User: The target is a NIPSNAP domain-containing protein from Pseudomonadota, possibly just one domain of it: MIVEMRTYSLTPGSVSKWLRLYEEKGFPVHKEILGNLIGYFHTEIGDVNEVIHMWGYESFEDRQQRRAQLAKHADWQAFLADALPILQTQQIKILSCATFSPIR

The starting binder is an antibody Fv: VH: EVKLQQSGAELVKPGASVKLSCTASGFTITDFFIHWVKQRPGQGLEWIGRILLSRGDLKYDPKFQGKATITVDMYSNIAYLRLTSLTSEDTAVYYCGRYGGSVKKSLWGAGTTVTVSS VL: DIELTQSPSSVPVTLGESVSISCRSSTSLVEGFGIAEIYWFLQRPGQSPQLLIYYTPFRASGVSDRFSGSGSGTDFTLRISRVEAGDFGVYYCLQGSDSPSTFGSGTKLEIK

Co-folded model of the target and the binder:
């Protein structure tokens, strides 16, 4: 399993708005298509106005196919129309699991 | 009303440096991506780089590394583009623009013409 | 660097017609929610660029629904329905998916 960690910086004061919007409009289709949510977090101390979420995939090809499906989906595009104005930056890391990790 | 106001035209000699300004009104410049774009006479748009100071995001096209320096003065709400070791290839209009990130609309300066002439 | 090639380089159009402009990437554009970070700008003669489309299909605020963007992978399209006098100028695509950002070669829309 490979793990994609996505870190989004949001406009100041927008975390609650982002989480509400995502739960209502984004999460259902996101979860259905990607399938393996590891966790979804927001920063409490440090770089506030930030969300961090992680998804597991079988391979790089599995990730590519699932994200291509997501990109075409009308519900996902409708979510993005409302969500992108809140998003300032994004960072992406593709991770390998350590042998002792409970998620591997 | 939000706006970006760019400094006036510059006539400079080869080998000199110039510093172009882009003053933001109606918004805090450090909270948005500010991009610098070059357009040579009769040619297309060329991306120089961007800055989002509040996040420490500063990126350049490698072609402009060593040529261009992007900075922001948060107290005056001004973005700067400094060009060094000027040659005739630096003769162009330079635009600053706010787009990407959290905005659904672009905002652009009117452009600053830099002419490098012996 | 990712190279964006636009076609056609110039297209004469009669008012009221529809036109499509192509932007092709030298490599597949990925990331950003599974949607490519493709922008489309219009530069009218003597003016600064104006954003029309961001993140491939999304219209910028205040942009007419006559403009639509589409595409994925390496192929992206801007469609303009019912061309109006204010639509003439040079159209540029821009990718933000990979650093450095790169502009397309430009497409001039001109009156027939």

How does it sit on the target?

Advisor: The predictions cannot place it reliably, so it has no contacts to describe. All structures and binding effects here are computed, not measured. Numbering runs sequentially along each chain, and each step is compared with the parent, the best design so far.

User: What does light Y55L do in CDR-L2?

Advisor: It is predicted to diminish binding. Leucine gives up the ring and hydroxyl, but with neither version reliably placed, contacts cannot explain the drop.

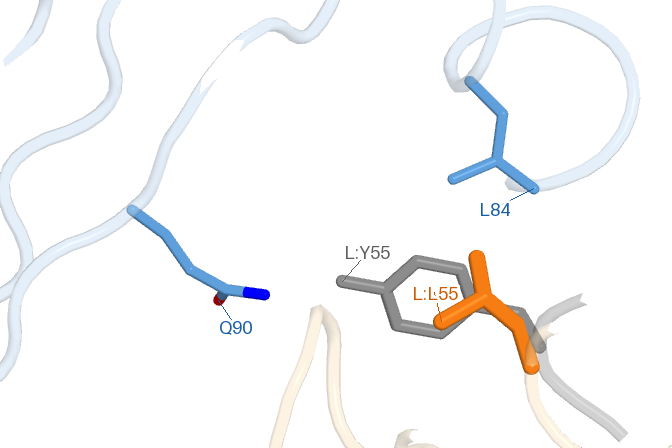
Light Y55L with target Leu84 and Gln90, showing the old side chain in gray, the new in orange and target residues in blue. These views use one predicted model apiece and draw its polar contacts as dashes; the text goes by what most predictions agree on, which may be fewer bonds.

User: And light F58R, in the same loop?

Advisor: The modelled interaction gets weaker. A charged side chain replaces an aromatic one, and the binding position remains uncertain.

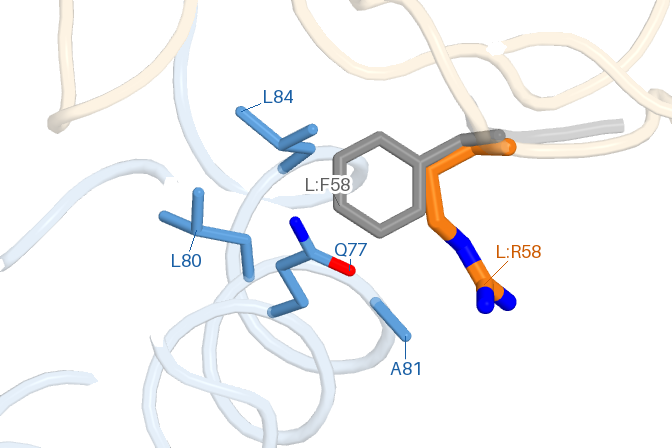
Light F58R with target Gln77, Leu80, Ala81 and Leu84.

User: What about light F58L?

Advisor: This is also predicted to diminish binding. There is still no dependable pose, though the result hints that hydrophobicity alone cannot replace the ring.

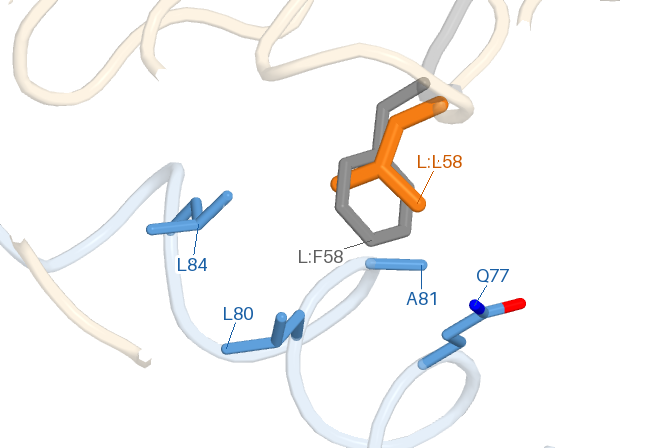
Light F58L with target Gln77, Leu80, Ala81 and Leu84.

User: Suppose light F58L comes with heavy R55Q, in CDR-H2?

Advisor: Together they weaken the modelled interaction, again without a settled pose. Since F58L is unfavorable alone, the effect of removing the arginine's charge is unclear.

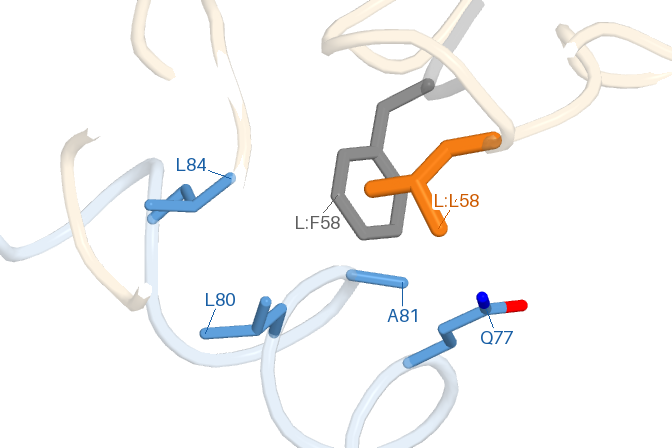
Light F58L, from the paired substitution, with target Gln77, Leu80, Ala81 and Leu84.

User: How does heavy D31W fare in CDR-H1?

Advisor: Predicted binding diminishes. Trading a small acid for a bulky ring leaves the antibody unplaced, and the starting design stays the parent.

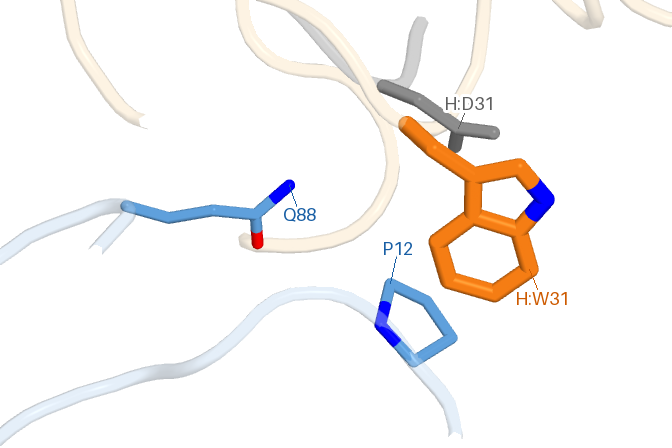
Heavy D31W with target Pro12 and Gln88.

User: And light E31G, in CDR-L1?

Advisor: It is predicted to boost binding, and this design becomes the parent. The antibody now takes a defined position, though Gly31 itself makes no consistent contact. Removing the charge or freeing the loop may let its neighbors settle.

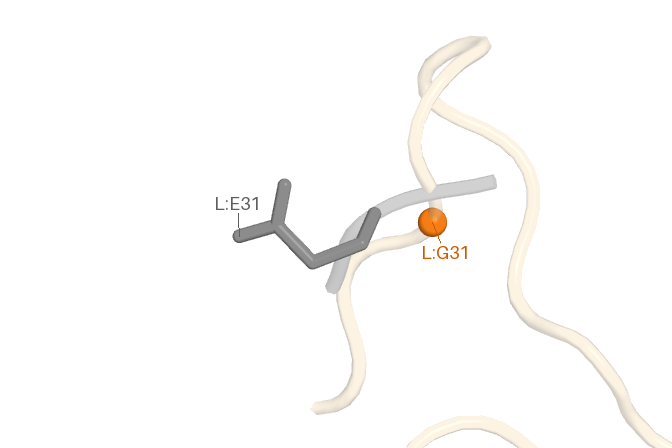
Light E31G, with the old binder laid onto the new pose and no target residue near enough to draw.

User: What happens with heavy S102G, in CDR-H3?

Advisor: The modelled interaction gets stronger, so this is carried forward. Ser102 lies against target Thr11 and hydrogen-bonds to it and Gln88, whereas Gly102 makes a backbone-to-backbone hydrogen bond with target Leu87. Glycine plausibly lets the main chains approach more closely. Elsewhere, heavy Phe33 gains contact with target Thr89, while heavy Lys104 loses its salt bridge to target Asp82.

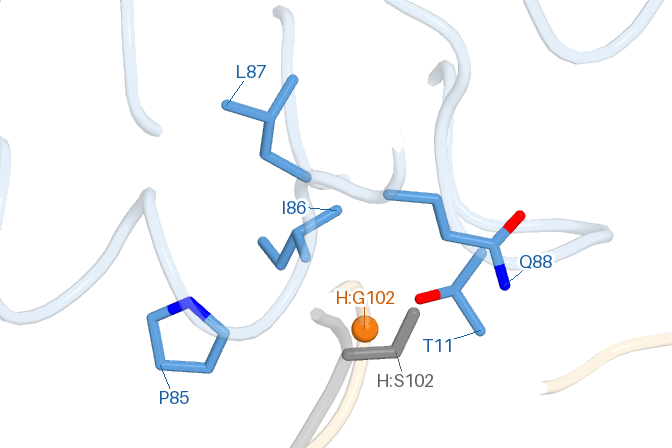
Heavy S102G with target Thr11, Pro85, Ile86, Leu87 and Gln88.

User: What about heavy R55F?

Advisor: It is predicted to diminish binding sharply. Arg55 rests against target Ser9 and hydrogen-bonds to the backbone of target Asn49; with phenylalanine, the whole pose becomes uncertain. The ring cannot donate that bond and probably suits this polar spot poorly.

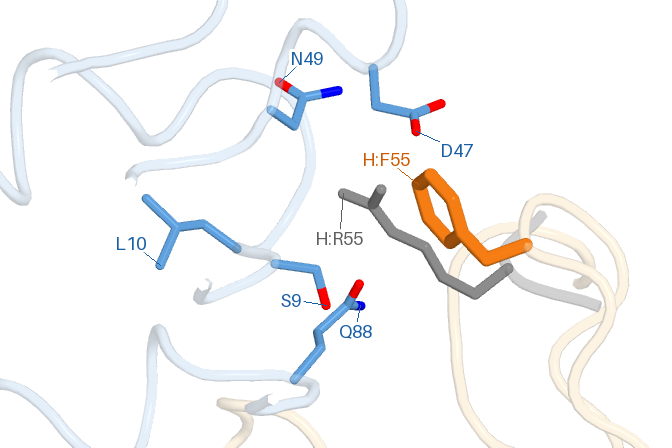
Heavy R55F, laid onto the earlier design's pose, with target Ser9, Leu10, Asp47, Asn49 and Gln88.

User: And heavy R55K?

Advisor: Predicted binding is essentially unchanged. Lysine hydrogen-bonds to target Ser9 in place of arginine's bond to Asn49, suggesting that either long, positively charged donor serves. The parent keeps arginine.

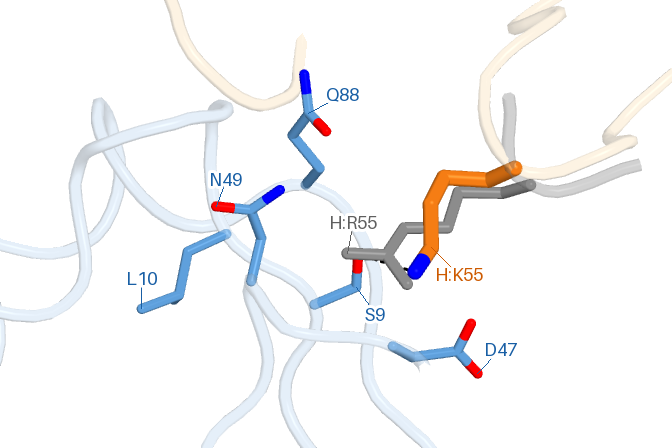
Heavy R55K with target Ser9, Leu10, Asp47, Asn49 and Gln88.

User: What do heavy D31Y and heavy G101Y do together?

Advisor: The modelled interaction gets weaker, and neither is kept. Tyr31 retains the aspartate's contact with target Pro12 and its backbone hydrogen bond to target Gln88. In CDR-H3, Tyr101 presses against target Leu87 and Gln88, which glycine only grazes. These contacts do not explain the loss, and neither substitution can be singled out.

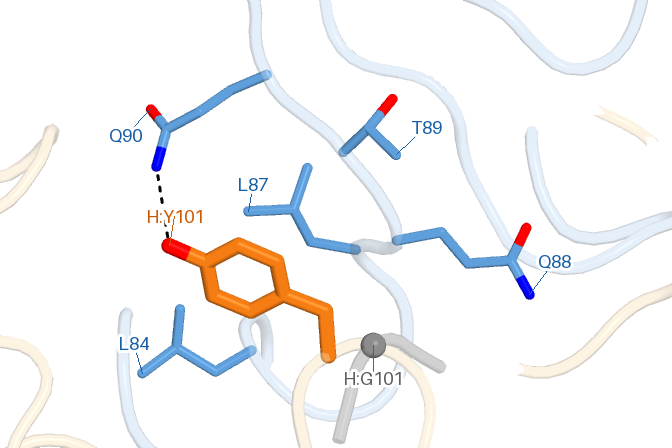
Heavy G101Y, from the paired substitution, with target Leu84, Leu87, Gln88, Thr89 and Gln90.

User: How about light P57L, in CDR-L2?

Advisor: This is predicted to boost binding and joins the parent. Proline has no lasting contact, and leucine only brushes target Gln77. The salt bridge from heavy Lys104 to target Asp82 returns, while heavy Phe33 leaves target Thr89, so the benefit may come from a small shift in how the antibody sits.

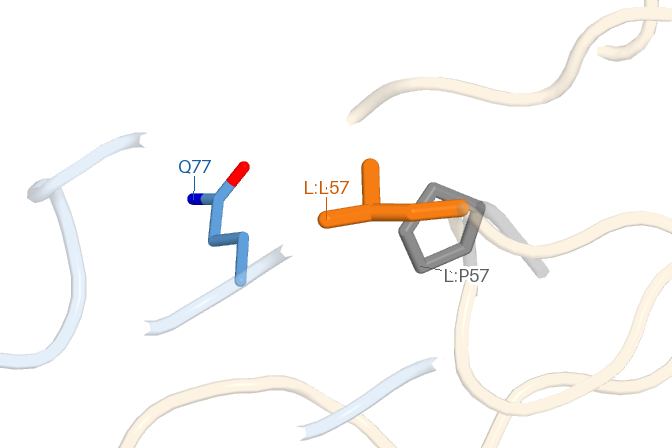
Light P57L with target Gln77.

User: And light G34L, in CDR-L1?

Advisor: The modelled interaction stays about level, so glycine remains. Gly34 scarcely reaches target Ala71, whereas leucine lies against Arg67, Ala68 and Ala71, and the light Gly32 backbone gains a hydrogen bond to Arg67. Extra contact with this helix apparently brings little net benefit.

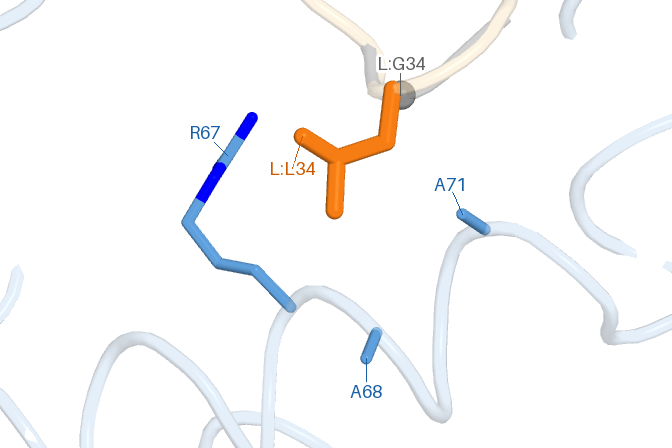
Light G34L with target Arg67, Ala68 and Ala71.

User: What about heavy Y99F with heavy G101K, both in CDR-H3?

Advisor: The pair strengthens the modelled interaction, and both are carried forward. Position 99 makes no regular contact with either ring. Lys101 rests against target Gln88, where glycine only skims Pro85, Leu87 and Gln88. The heavy Gly102 backbone also gains a hydrogen bond to target Thr11 and loses one to Pro85. The loop seems to adjust, but the credit cannot be divided between the substitutions.

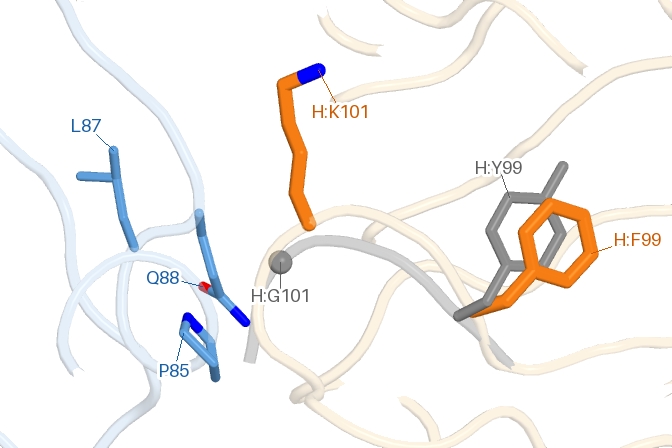
Heavy G101K and Y99F with target Pro85, Leu87 and Gln88.

User: And heavy K101N with light Y55L?

Advisor: Predicted binding diminishes greatly. Asn101 keeps contact with target Gln88 and adds a hydrogen bond to its backbone, and light Leu55 meets target Leu84 as tyrosine does. The losses lie elsewhere: heavy Phe33 leaves target Gln88, heavy Arg55 loses a hydrogen bond to target Ser9, and the Lys104 salt bridge breaks. Y55L is unfavorable alone in the starting design, but either substitution could contribute here.

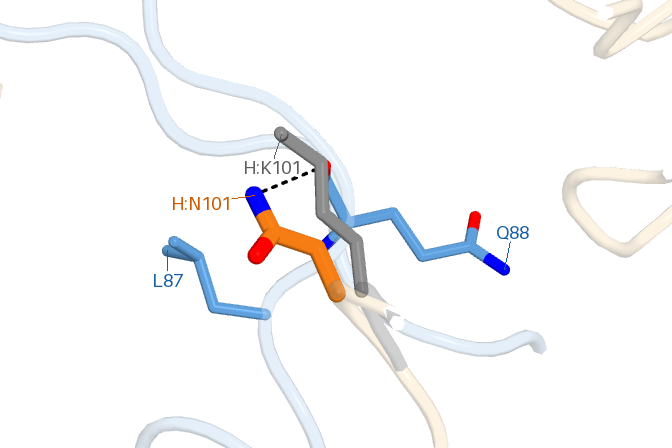
Heavy K101N, from the paired substitution, with target Leu87 and Gln88.

User: What does light F33L do in CDR-L1?

Advisor: It makes little difference to predicted binding, and the parent stands. Phenylalanine nestles among target Tyr8, Leu80, Leu84, Leu87 and Gln90, while leucine keeps only Leu84 and Gln90. A smaller hydrophobic group seems sufficient here.

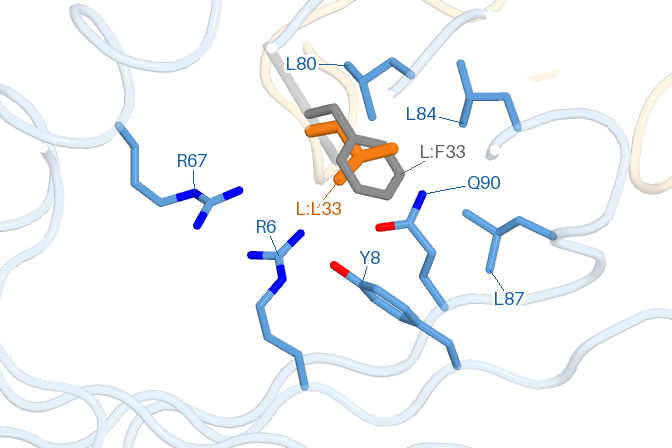
Light F33L with target Arg6, Tyr8, Arg67, Leu80, Leu84, Leu87 and Gln90.

User: And light F58A?

Advisor: The modelled interaction gets much weaker. Phe58 lies along a target helix, against Gln77, Leu80, Ala81 and Leu84; with alanine, the antibody can no longer be placed reliably. The broad ring probably anchors it on this largely nonpolar surface, which also fits the results with arginine and leucine.

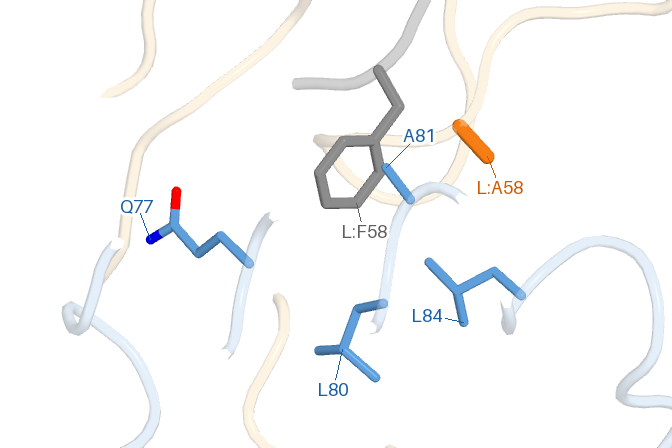
Light F58A with target Gln77, Leu80, Ala81 and Leu84.

User: Which design is best overall?

Advisor: The one carrying light E31G and P57L with heavy Y99F, G101K and S102G. It is predicted to bind far more strongly than the start, with moderate confidence in its interface.

Its sequence is: VH: EVKLQQSGAELVKPGASVKLSCTASGFTITDFFIHWVKQRPGQGLEWIGRILLSRGDLKYDPKFQGKATITVDMYSNIAYLRLTSLTSEDTAVYYCGRFGKGVKKSLWGAGTTVTVSS VL: DIELTQSPSSVPVTLGESVSISCRSSTSLVGGFGIAEIYWFLQRPGQSPQLLIYYTLFRASGVSDRFSGSGSGTDFTLRISRVEAGDFGVYYCLQGSDSPSTFGSGTKLEIK

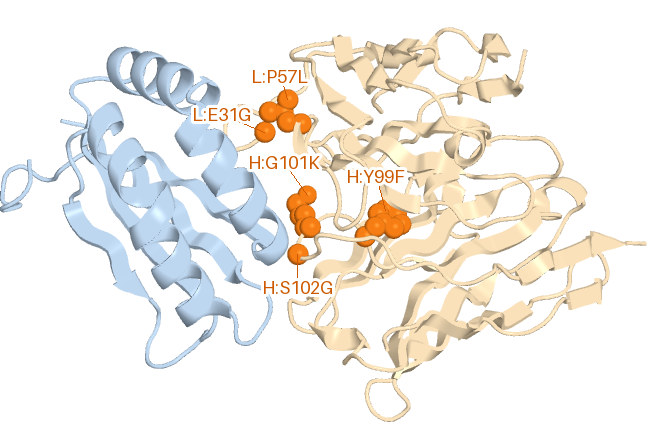
The whole final complex, with the target pale blue, the binder pale orange and side chains that differ from the start as orange spheres.

User: So what does this target want from a binder?

Advisor: The predictions favor hydrophobic cover around target Leu80 and Leu84. That means phenylalanine at light 58, probably tyrosine at light 55, and phenylalanine or leucine at light 33. Glycine at light 31 and leucine at light 57 appear to help indirectly.

On the heavy chain, they favor glycine at 102, whose backbone bonds to target Thr11 and Leu87, while the Val103 backbone pairs with target Pro85 and Lys104 forms a salt bridge with target Asp82. Heavy 55 suits arginine or lysine, donating a hydrogen bond near target Ser9. Lysine at heavy 101, beside target Gln88, is supported only together with Phe99.

They argue against shrinking or charging light Phe58, putting phenylalanine at heavy 55, or combining tyrosines at heavy 31 and 101. Added contact alone, as with leucine at light 34, does not ensure stronger predicted binding.